# Side-chain replacements in a nanobody against translation initiation factor 1A

A binder at this site on translation initiation factor 1A from Thermoprotei had to cover a patch of valine, leucine and proline while accommodating the acidic and basic side chains around it. Burying nonpolar surface is generally favorable, but polar groups that lose their water need new partners. All structures, and every gain, loss or lack of change described here, were computed rather than measured.

Target sequence: MSKKEEGSRNEFPRPDESSVVCVVEKILGGDHFIAKCSDGKKRLTRIPGRLRRKMWIKERDVVLVAPWDMQSDTKADLLYKYSNNEVRKLVQEKLIPPELLEGA

Starting nanobody (VHH, 119 residues): ELQLVESGGGLVQAGGSLTVSCAASGFTFSTYLMGWSRQAPGKERELVAAITENGVTAYADTVKGRFTISRDNAKNTLYLQMNSLKPEDTAMYYCAKITTEDGSLSTYWGQGTQVTVSG

Co-folded model of the target and the binder:
Amino acid sequence: MSKKEEGSRNEFPRPDESSVVCVVEKILGGDHFIAKCSDGKKRLTRIPGRLRRKMWIKERDVVLVAPWDMQSDTKADLLYKYSNNEVRKLVQEKLIPPELLEGA
Amino acid sequence: ELQLVESGGGLVQAGGSLTVSCAASGFTFSTYLMGWSRQAPGKERELVAAITENGVTAYADTVKGRFTISRDNAKNTLYLQMNSLKPEDTAMYYCAKITTEDGSLSTYWGQGTQVTVSG
């Protein structure tokens, strides 16, 4: 049992019913990238306007995405980019399957 | 200098067991996420098991229940116990050091040890 994280301002989002952890596979121009996701699907992922210019996305970044309601298996919006420490915590919590941990 | 040196590979009959080991040096082993990848001829390398610095494990579905990853931080050694081996487990097995740099995943592999499962 880990120590309590009481009072932490650094809580970060975890995947839920409408969001999934992915790794950036390929950067496309125009605020889009291909994400390889924990559910085994690859998604063309859009960087929403509110995150544009505030966030640098590169290959092999670990991100949280929201699949679209339509074409949910192939399309998503970016929700969050994880930091080094957050990625390690996601692994400790078993939220990233081995298939996504394989790097290059 | 960072080194991962795998050993313990060999020829084993289907249904048999084998343990492979990885001796790590040149970094603080006890603080890193580690894993085992494998690559069969003509196939892509795949991570089949991972273990965190504090012992949390994860496995690919193809090996779950048959393979056990473990680490001995005092000896800087990573292990993979493989039971109920099948011909499809035949592959070069690589020790993997898995890191995050600037929020991105990065992996370093050793030279590998060959495991061959005869039917």

Numbering runs sequentially along each chain and follows no antibody scheme. In the starting model, the binder's third complementarity-determining region (CDR3) paired its backbone with that of target Arg60 and Val62. CDR1 and CDR2 met the target helix bearing Arg88, Val91 and Gln92, while framework residues surrounded target Glu102. A script chose the replacements, all in the binder. Each design was built on and compared with the incumbent, the best sequence so far, which was initially the starting nanobody.

## Glu101Leu and Leu105Glu

Binder Glu101 grazed target Lys58 and Asn84, whereas Leu105 bonded through its backbone to target Arg60 and rested on target Val62 and Leu101. Predicted binding was far weaker with Glu101Leu and Leu105Glu, and the incumbent stood. No reliable complex emerged, plausibly because a carboxylate is costly to bury against two aliphatic side chains.

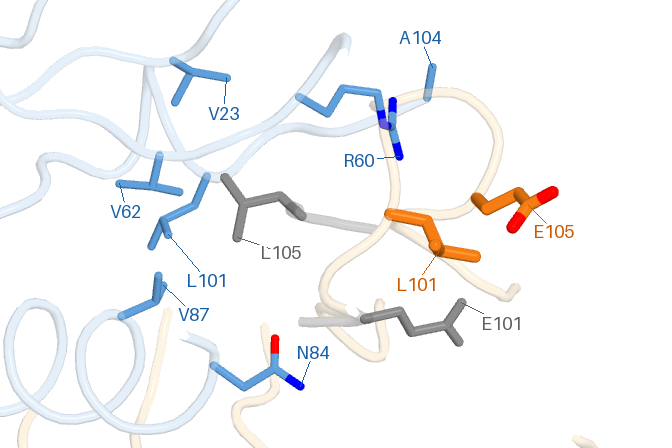
Leu105Glu and Glu101Leu laid onto the incumbent's pose, with old side chains gray, new ones orange and target residues, including Arg60, Val62 and Leu101, blue. Throughout, dashed lines are the polar contacts of just the one model drawn; the text follows the consensus of the predictions, so the two can differ.

## Asn54Arg and Ser106Ile

Asn54Arg and Ser106Ile altered residues in only marginal contact with target Gln92 and Arg60, respectively. The design came out far behind in the prediction and was dropped. Its placement was uncertain, and such light original contacts did not explain the loss.

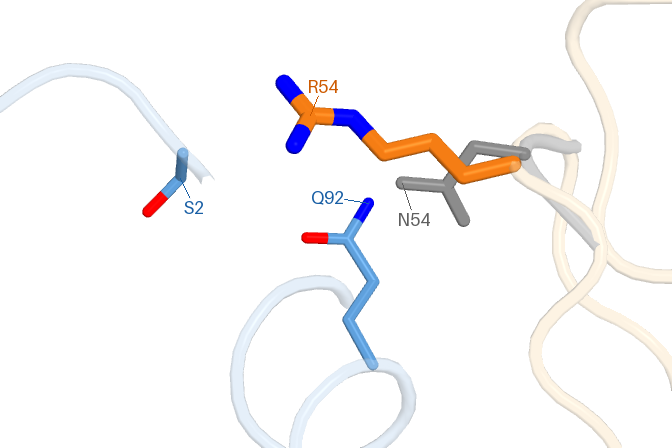
Asn54Arg overlaid on the incumbent's pose, with target Ser2 and Gln92.

## Asp102Asn and Gly103Lys

The backbone of binder Asp102 hydrogen-bonded to target Lys58 and Asn84, and that of binder Gly103 to target Val62 and Asn84. With Asp102Asn and Gly103Lys, the modelled interface deteriorated severely, leaving no dependable pose. Glycine may allow a close backbone approach that lysine obstructs, although its role was not isolated.

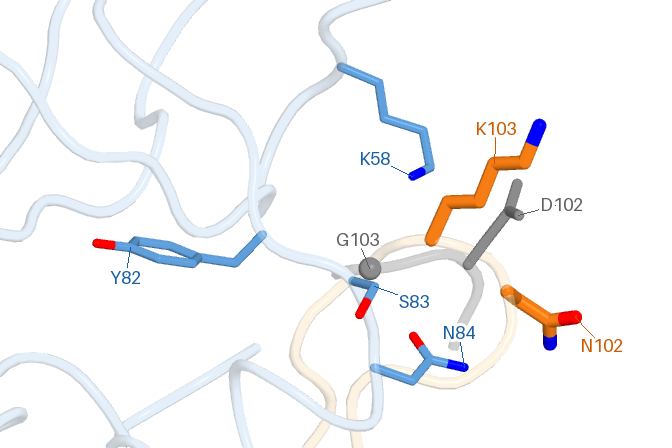
Gly103Lys and Asp102Asn overlaid on the incumbent's pose, with target Lys58, Tyr82, Ser83 and Asn84.

## Glu53Asp and Ser104Val

Binder Glu53 formed a salt bridge with target Arg88 and a hydrogen bond with target Gln92. Binder Ser104 hydrogen-bonded to target Lys58 and Asp61 and lay against target Arg60. Together, Glu53Asp and Ser104Val were expected to hurt greatly. New contacts could not be assigned, but the shorter aspartate may have fallen short of its partners, and branched, nonpolar valine may have suited its charged surroundings poorly.

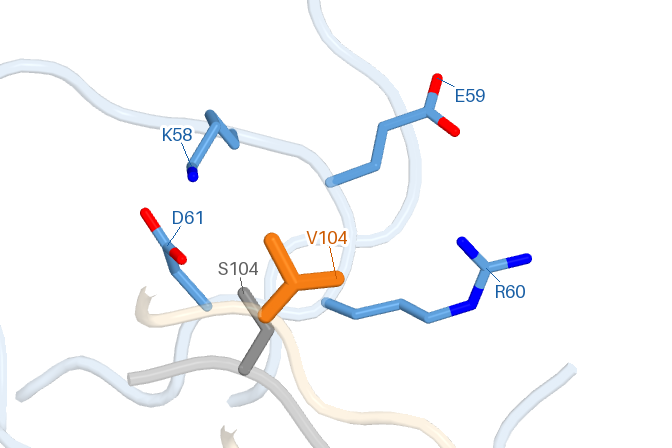
Ser104Val with target Lys58, Glu59, Arg60 and Asp61.

## Leu33Pro and Thr57Val

Leu33Pro replaced a CDR1 side chain resting on target Val91 and Leu101, and Thr57Val changed one that skimmed target Lys94. This pair fell far behind in the prediction, with no settled placement. Proline shortens the nonpolar reach, removes a backbone NH and restricts conformation, any of which could have contributed.

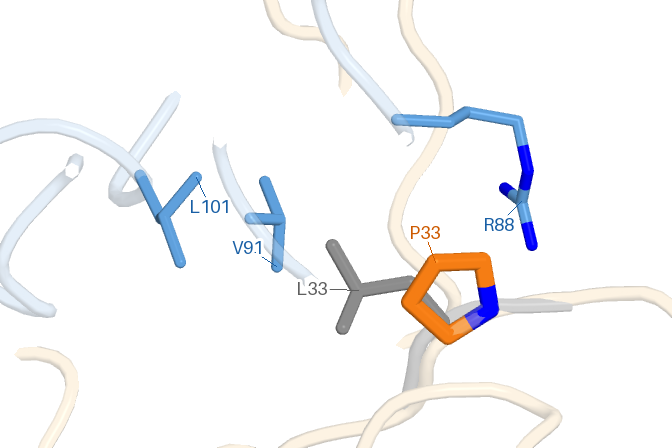
Leu33Pro superimposed on the incumbent's pose, with target Arg88, Val91 and Leu101.

## Gly103Met and Ser104Asp

Gly103Met and Ser104Asp changed the binder glycine paired with target Val62 and the serine bonded to target Lys58 and Asp61. Predicted binding was much weaker, and the complex was poorly defined. Methionine might have crowded the backbone pairing, while aspartate would have brought negative charge near target Glu59 and Asp61.

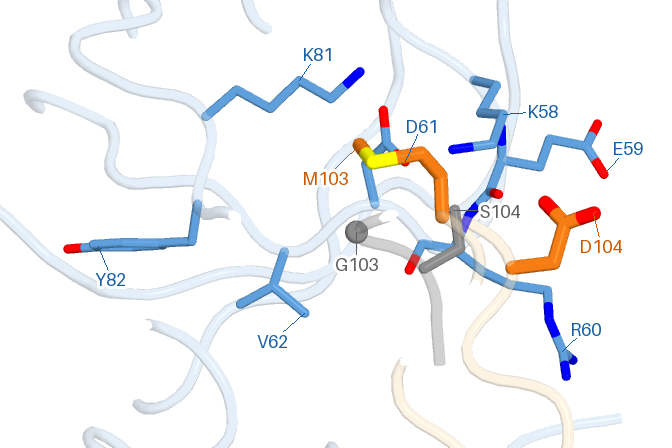
Gly103Met and Ser104Asp overlaid on the incumbent's pose, with target residues including Lys58 through Val62.

## Thr52Ile and Ser104Glu

Binder Thr52 leaned on target Gln92, and Ser104 sat among target Lys58, Arg60 and Asp61. The modelled interface deteriorated sharply under Thr52Ile and Ser104Glu. Without a trustworthy pose, repulsion between the glutamate and target Asp61 remained one possible cause, and added bulk in CDR2 another.

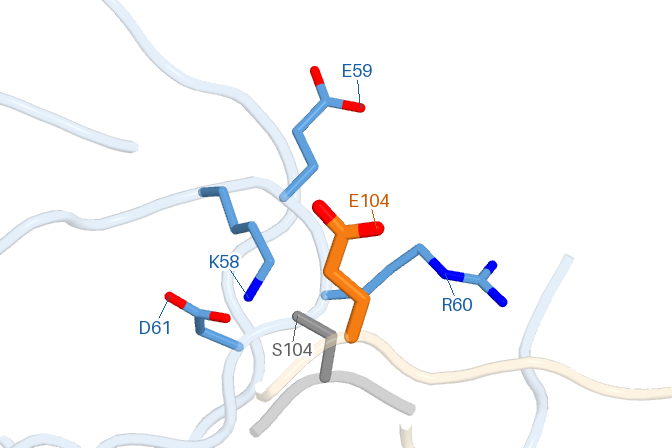
Ser104Glu laid onto the incumbent's pose, with target Lys58 through Asp61.

## Glu53Ser and Asp102Asn

Glu53Ser removed the carboxylate paired with target Arg88, and Asp102Asn neutralized a residue whose backbone bonded to target Lys58 and Asn84. The combination was expected to hurt substantially and could not be placed with confidence. Loss of the salt bridge offered a simple reading, although Asp102Asn had now appeared in two losing designs.

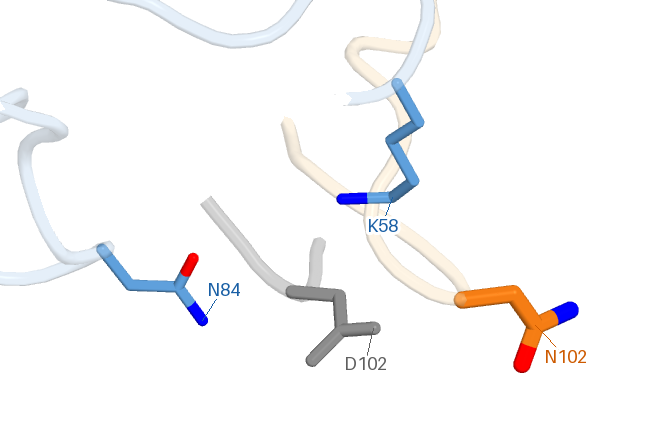
Asp102Asn overlaid on the incumbent's pose, with target Lys58 and Asn84.

## Thr31Asp and Ser104Asn

Thr31Asp altered a residue whose backbone bonded to target Arg88, while Ser104Asn exchanged the hydroxyl beside target Lys58 and Asp61 for an amide. The prediction put this design far behind, with its contacts unresolved. Both new side chains can form hydrogen bonds, so polarity alone apparently did not suffice.

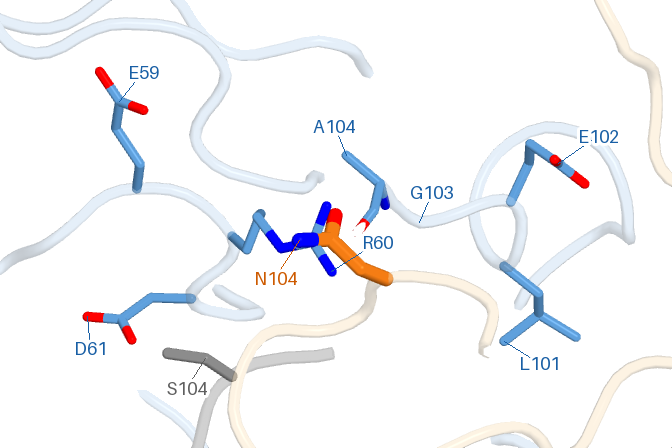
Ser104Asn superimposed on the incumbent's pose, with target residues including Glu59, Arg60 and Asp61.

## Glu101Ser and Thr107Gln

Binder Glu101 lay at the fringe of target Lys58 and Asn84, whereas Thr107 touched target Gly103 and hydrogen-bonded to its backbone. Glu101Ser with Thr107Gln made predicted binding far weaker. No clear arrangement was obtained, but the longer glutamine may have been unable to reproduce threonine's short-range bond.

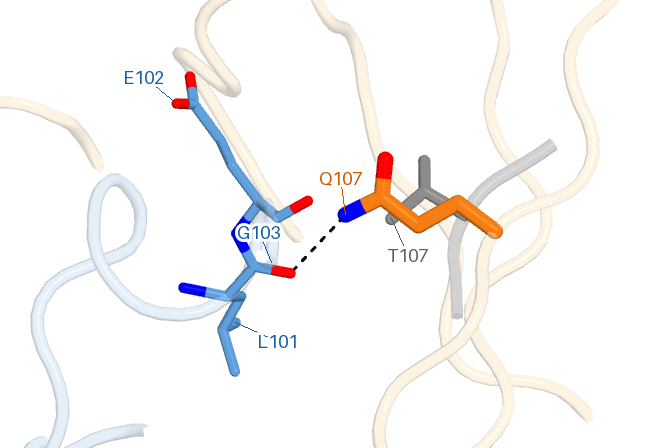
Thr107Gln with target Leu101, Glu102 and Gly103.

## Glu53Gln and Tyr59Ile

Glu53Gln neutralized the binder's partner for target Arg88, and Tyr59Ile removed a ring that brushed target Pro98. A large deterioration of the modelled interface followed, and the orientation became uncertain. Glutamine retains glutamate's length but cannot form a salt bridge, so charge may have mattered, as may the tyrosine's packing within the nanobody.

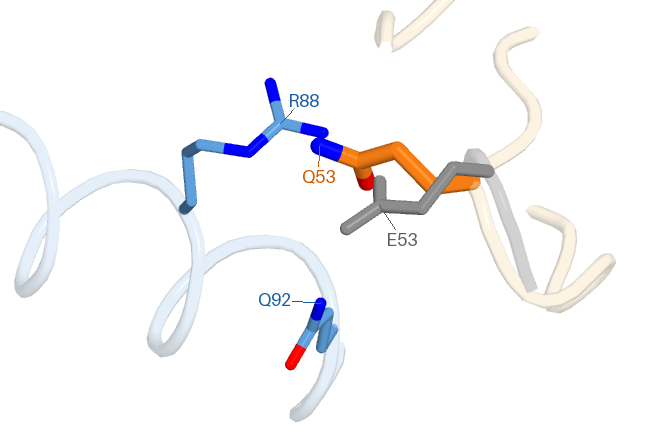
Glu53Gln overlaid on the incumbent's pose, with target Arg88 and Gln92.

## Glu101Ser and Thr107Val

The peripheral replacement Glu101Ser was next combined with Thr107Val, at the residue bonded to the backbone of target Gly103. This design came out far behind in the prediction and lacked a credible pose. Valine resembles threonine in shape but has no hydroxyl, suggesting a role for that bond, though the shared Glu101Ser prevented a clean attribution.

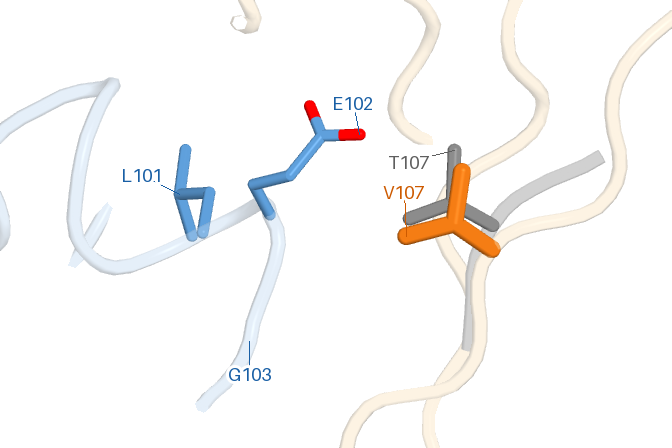
Thr107Val with target Leu101, Glu102 and Gly103.

## Glu53Gln and Ser106Glu

Binder Glu53 engaged target Arg88 and Gln92, and Ser106 only just reached target Arg60. Glu53Gln and Ser106Glu were expected to hurt considerably, so the starting nanobody remained the incumbent. The new contacts were indeterminate. Any attraction between the added glutamate and target Arg60 seemingly failed to offset the pair's costs, which may have included the lost salt bridge.

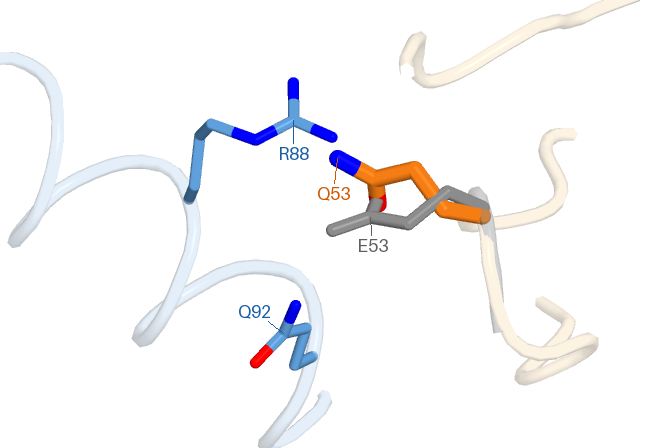
Glu53Gln laid onto the incumbent's pose, with target Arg88 and Gln92.

## Thr100Ile and Glu101Ser

Binder Thr100 rested against target Asn84 and Val87, and Glu101 made glancing contact with target Lys58 and Asn84. With Thr100Ile and Glu101Ser, predicted binding was far stronger, and both were carried forward in a new incumbent.

Ile100 kept threonine's contacts and also reached target Arg88. Ser101 only brushed target Asn84, and binder Leu33 lost its contact with target Leu101. Isoleucine plausibly offered a better nonpolar match to target Val87 and the aliphatic stem of target Arg88. Glu101Ser had not rescued either replacement of Thr107, but it was never examined alone and may have shared in this gain.

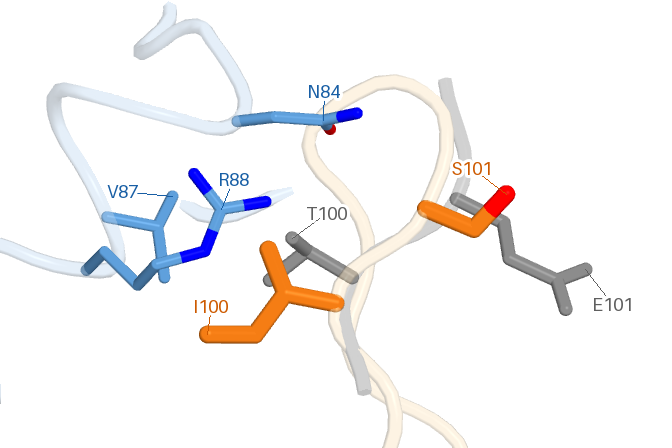
Thr100Ile and Glu101Ser with target Asn84, Val87 and Arg88.

## Ser104Glu and Thr107Asn

In the new incumbent, Ser104 still bonded to target Lys58 and Asp61, while Thr107 now bonded to the backbone of target Glu102. Ser104Glu and Thr107Asn caused the modelled interface to deteriorate greatly and were discarded. No firm pose was found; an acid near target Asp61 and altered bonding geometry at binder position 107 were both plausible liabilities.

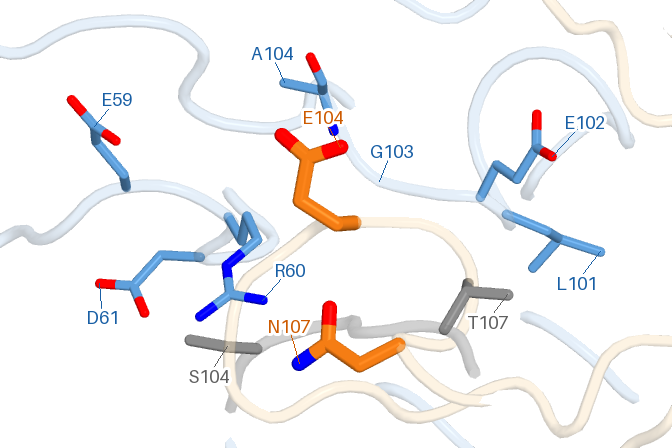
Ser104Glu and Thr107Asn overlaid on the incumbent's pose, with target residues including Arg60, Asp61 and Glu102.

## Ile98Tyr and Ser104Glu

Ile98Tyr enlarged a side chain lying against target Leu101, and Ser104Glu again replaced the serine beside target Lys58 and Asp61. Predicted binding was much weaker, with no well-defined complex. The ring may have been too bulky, and the result was also consistent with an acid being unwelcome at binder position 104.

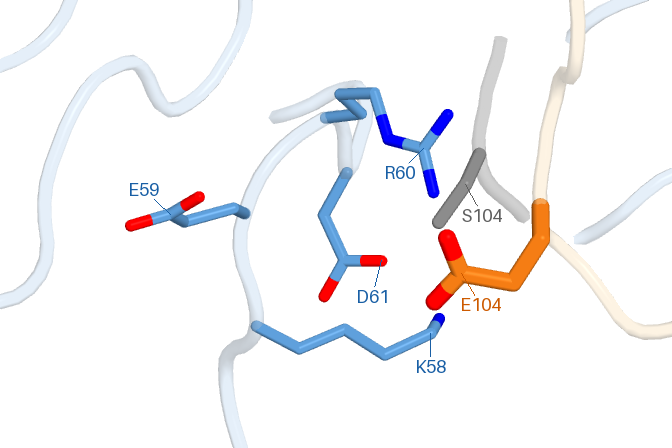
Ser104Glu superimposed on the incumbent's pose, with target Lys58 through Asp61.

## Ile100Val and Thr107Gln

Ile100Val shortened the side chain touching target Asn84, Val87 and Arg88, while Thr107Gln changed the partner of the target Glu102 backbone. The design finished far behind in the prediction, its placement unresolved. Reduced nonpolar coverage may have contributed, but Thr107Gln had accompanied a large loss before and might have sufficed.

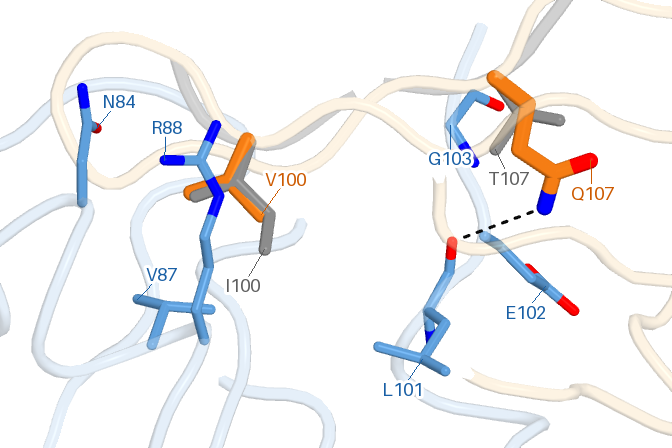
Ile100Val and Thr107Gln with target residues including Val87, Arg88 and Glu102.

## Thr57Ile and Ser104Arg

In the incumbent, the backbone of Thr57 hydrogen-bonded to target Lys94, and Ser104 retained its contacts with target Lys58, Arg60 and Asp61. The modelled interface improved with Thr57Ile and Ser104Arg, and this design became the incumbent.

Ile57 preserved the backbone bond. Arg104 gave up serine's hydrogen bonds and lay along target Lys58, Arg60 and Asp61, close to the like charges of the first two. Binder Ser101 gained a backbone bond to target Asn84, while Ile100 lost contact with that residue and binder Asp102 lost its contacts with target Lys58. Arginine's long chain may have supplied enough packing to offset the repulsion, perhaps tempered by the target's nearby acids. The gain could not be assigned to either replacement, but serine's bonds were evidently dispensable in this model.

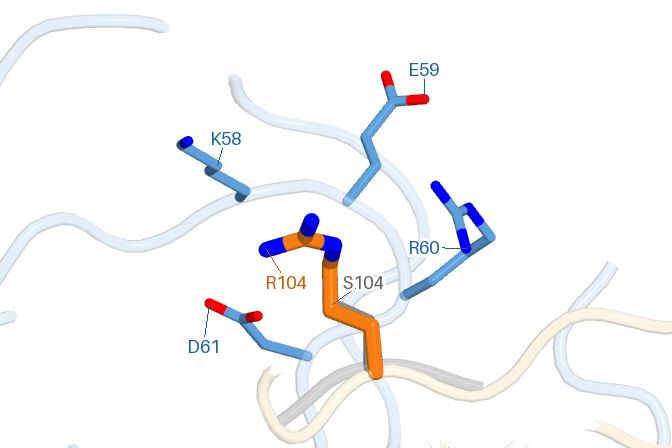
Ser104Arg with target Lys58, Glu59, Arg60 and Asp61.

## Thr52Asn and Tyr59Leu

Binder Thr52 now only skimmed target Val91 and Gln92, as Tyr59 did target Pro98. Thr52Asn and Tyr59Leu were expected to hurt severely and were not retained. The binder could not be positioned reliably. The sparse original contacts did not account for this, though either residue might have supported the shape of CDR2.

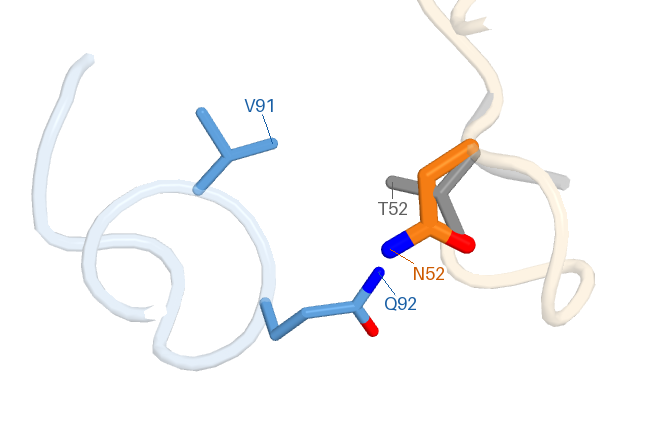
Thr52Asn overlaid on the incumbent's pose, with target Val91 and Gln92.

## Thr57Ile, Thr100Ile, Glu101Ser and Ser104Arg combined

The best design overall carried these four replacements. It came out far ahead of the starting nanobody in the prediction, and its interface was modelled with confidence.

Final sequence: ELQLVESGGGLVQAGGSLTVSCAASGFTFSTYLMGWSRQAPGKERELVAAITENGVIAYADTVKGRFTISRDNAKNTLYLQMNSLKPEDTAMYYCAKITISDGRLSTYWGQGTQVTVSG

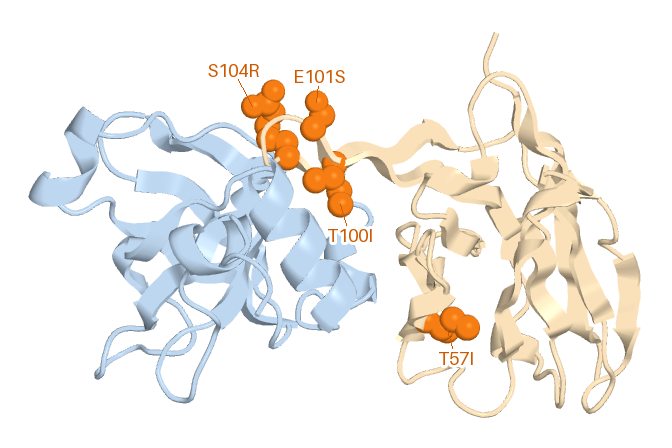
The whole final complex, with the target pale blue, the binder pale orange and side chains that differ from the start as orange spheres.

Because replacements came in pairs, preferences at single positions remained inferences. The predictions favored a CDR3 whose backbone bonded directly to the target, with binder Gly103 and Leu105 pairing with target Val62 and Arg60, and binder residues 101 to 103 engaging target Asn84. Aliphatic side chains covered the nonpolar surface: Ile100 on target Val87 and Arg88, Ile98 and Leu105 on target Leu101, Leu33 on target Val91, and Leu47 and Ala58 on target Pro98.

Around this core, the favored binder offered hydrogen bonds from Ser37, Thr107 and Trp109 to target Glu102, from Asn54 to target Gln92, and from the Ile57 backbone to target Lys94. It had a small serine at position 101 and a long arginine at 104, where serine was also accommodated.

The predictions argued against acids at binder positions 104 and 105, valine or asparagine at 104, bulky residues at 103, proline at 33, tyrosine at 98 and replacement of Thr107. Designs that altered binder Thr52, Glu53 or Tyr59 also fell far behind, although none of these was among the final design's main contacts, so a peripheral position was no assurance that a residue could be freely changed.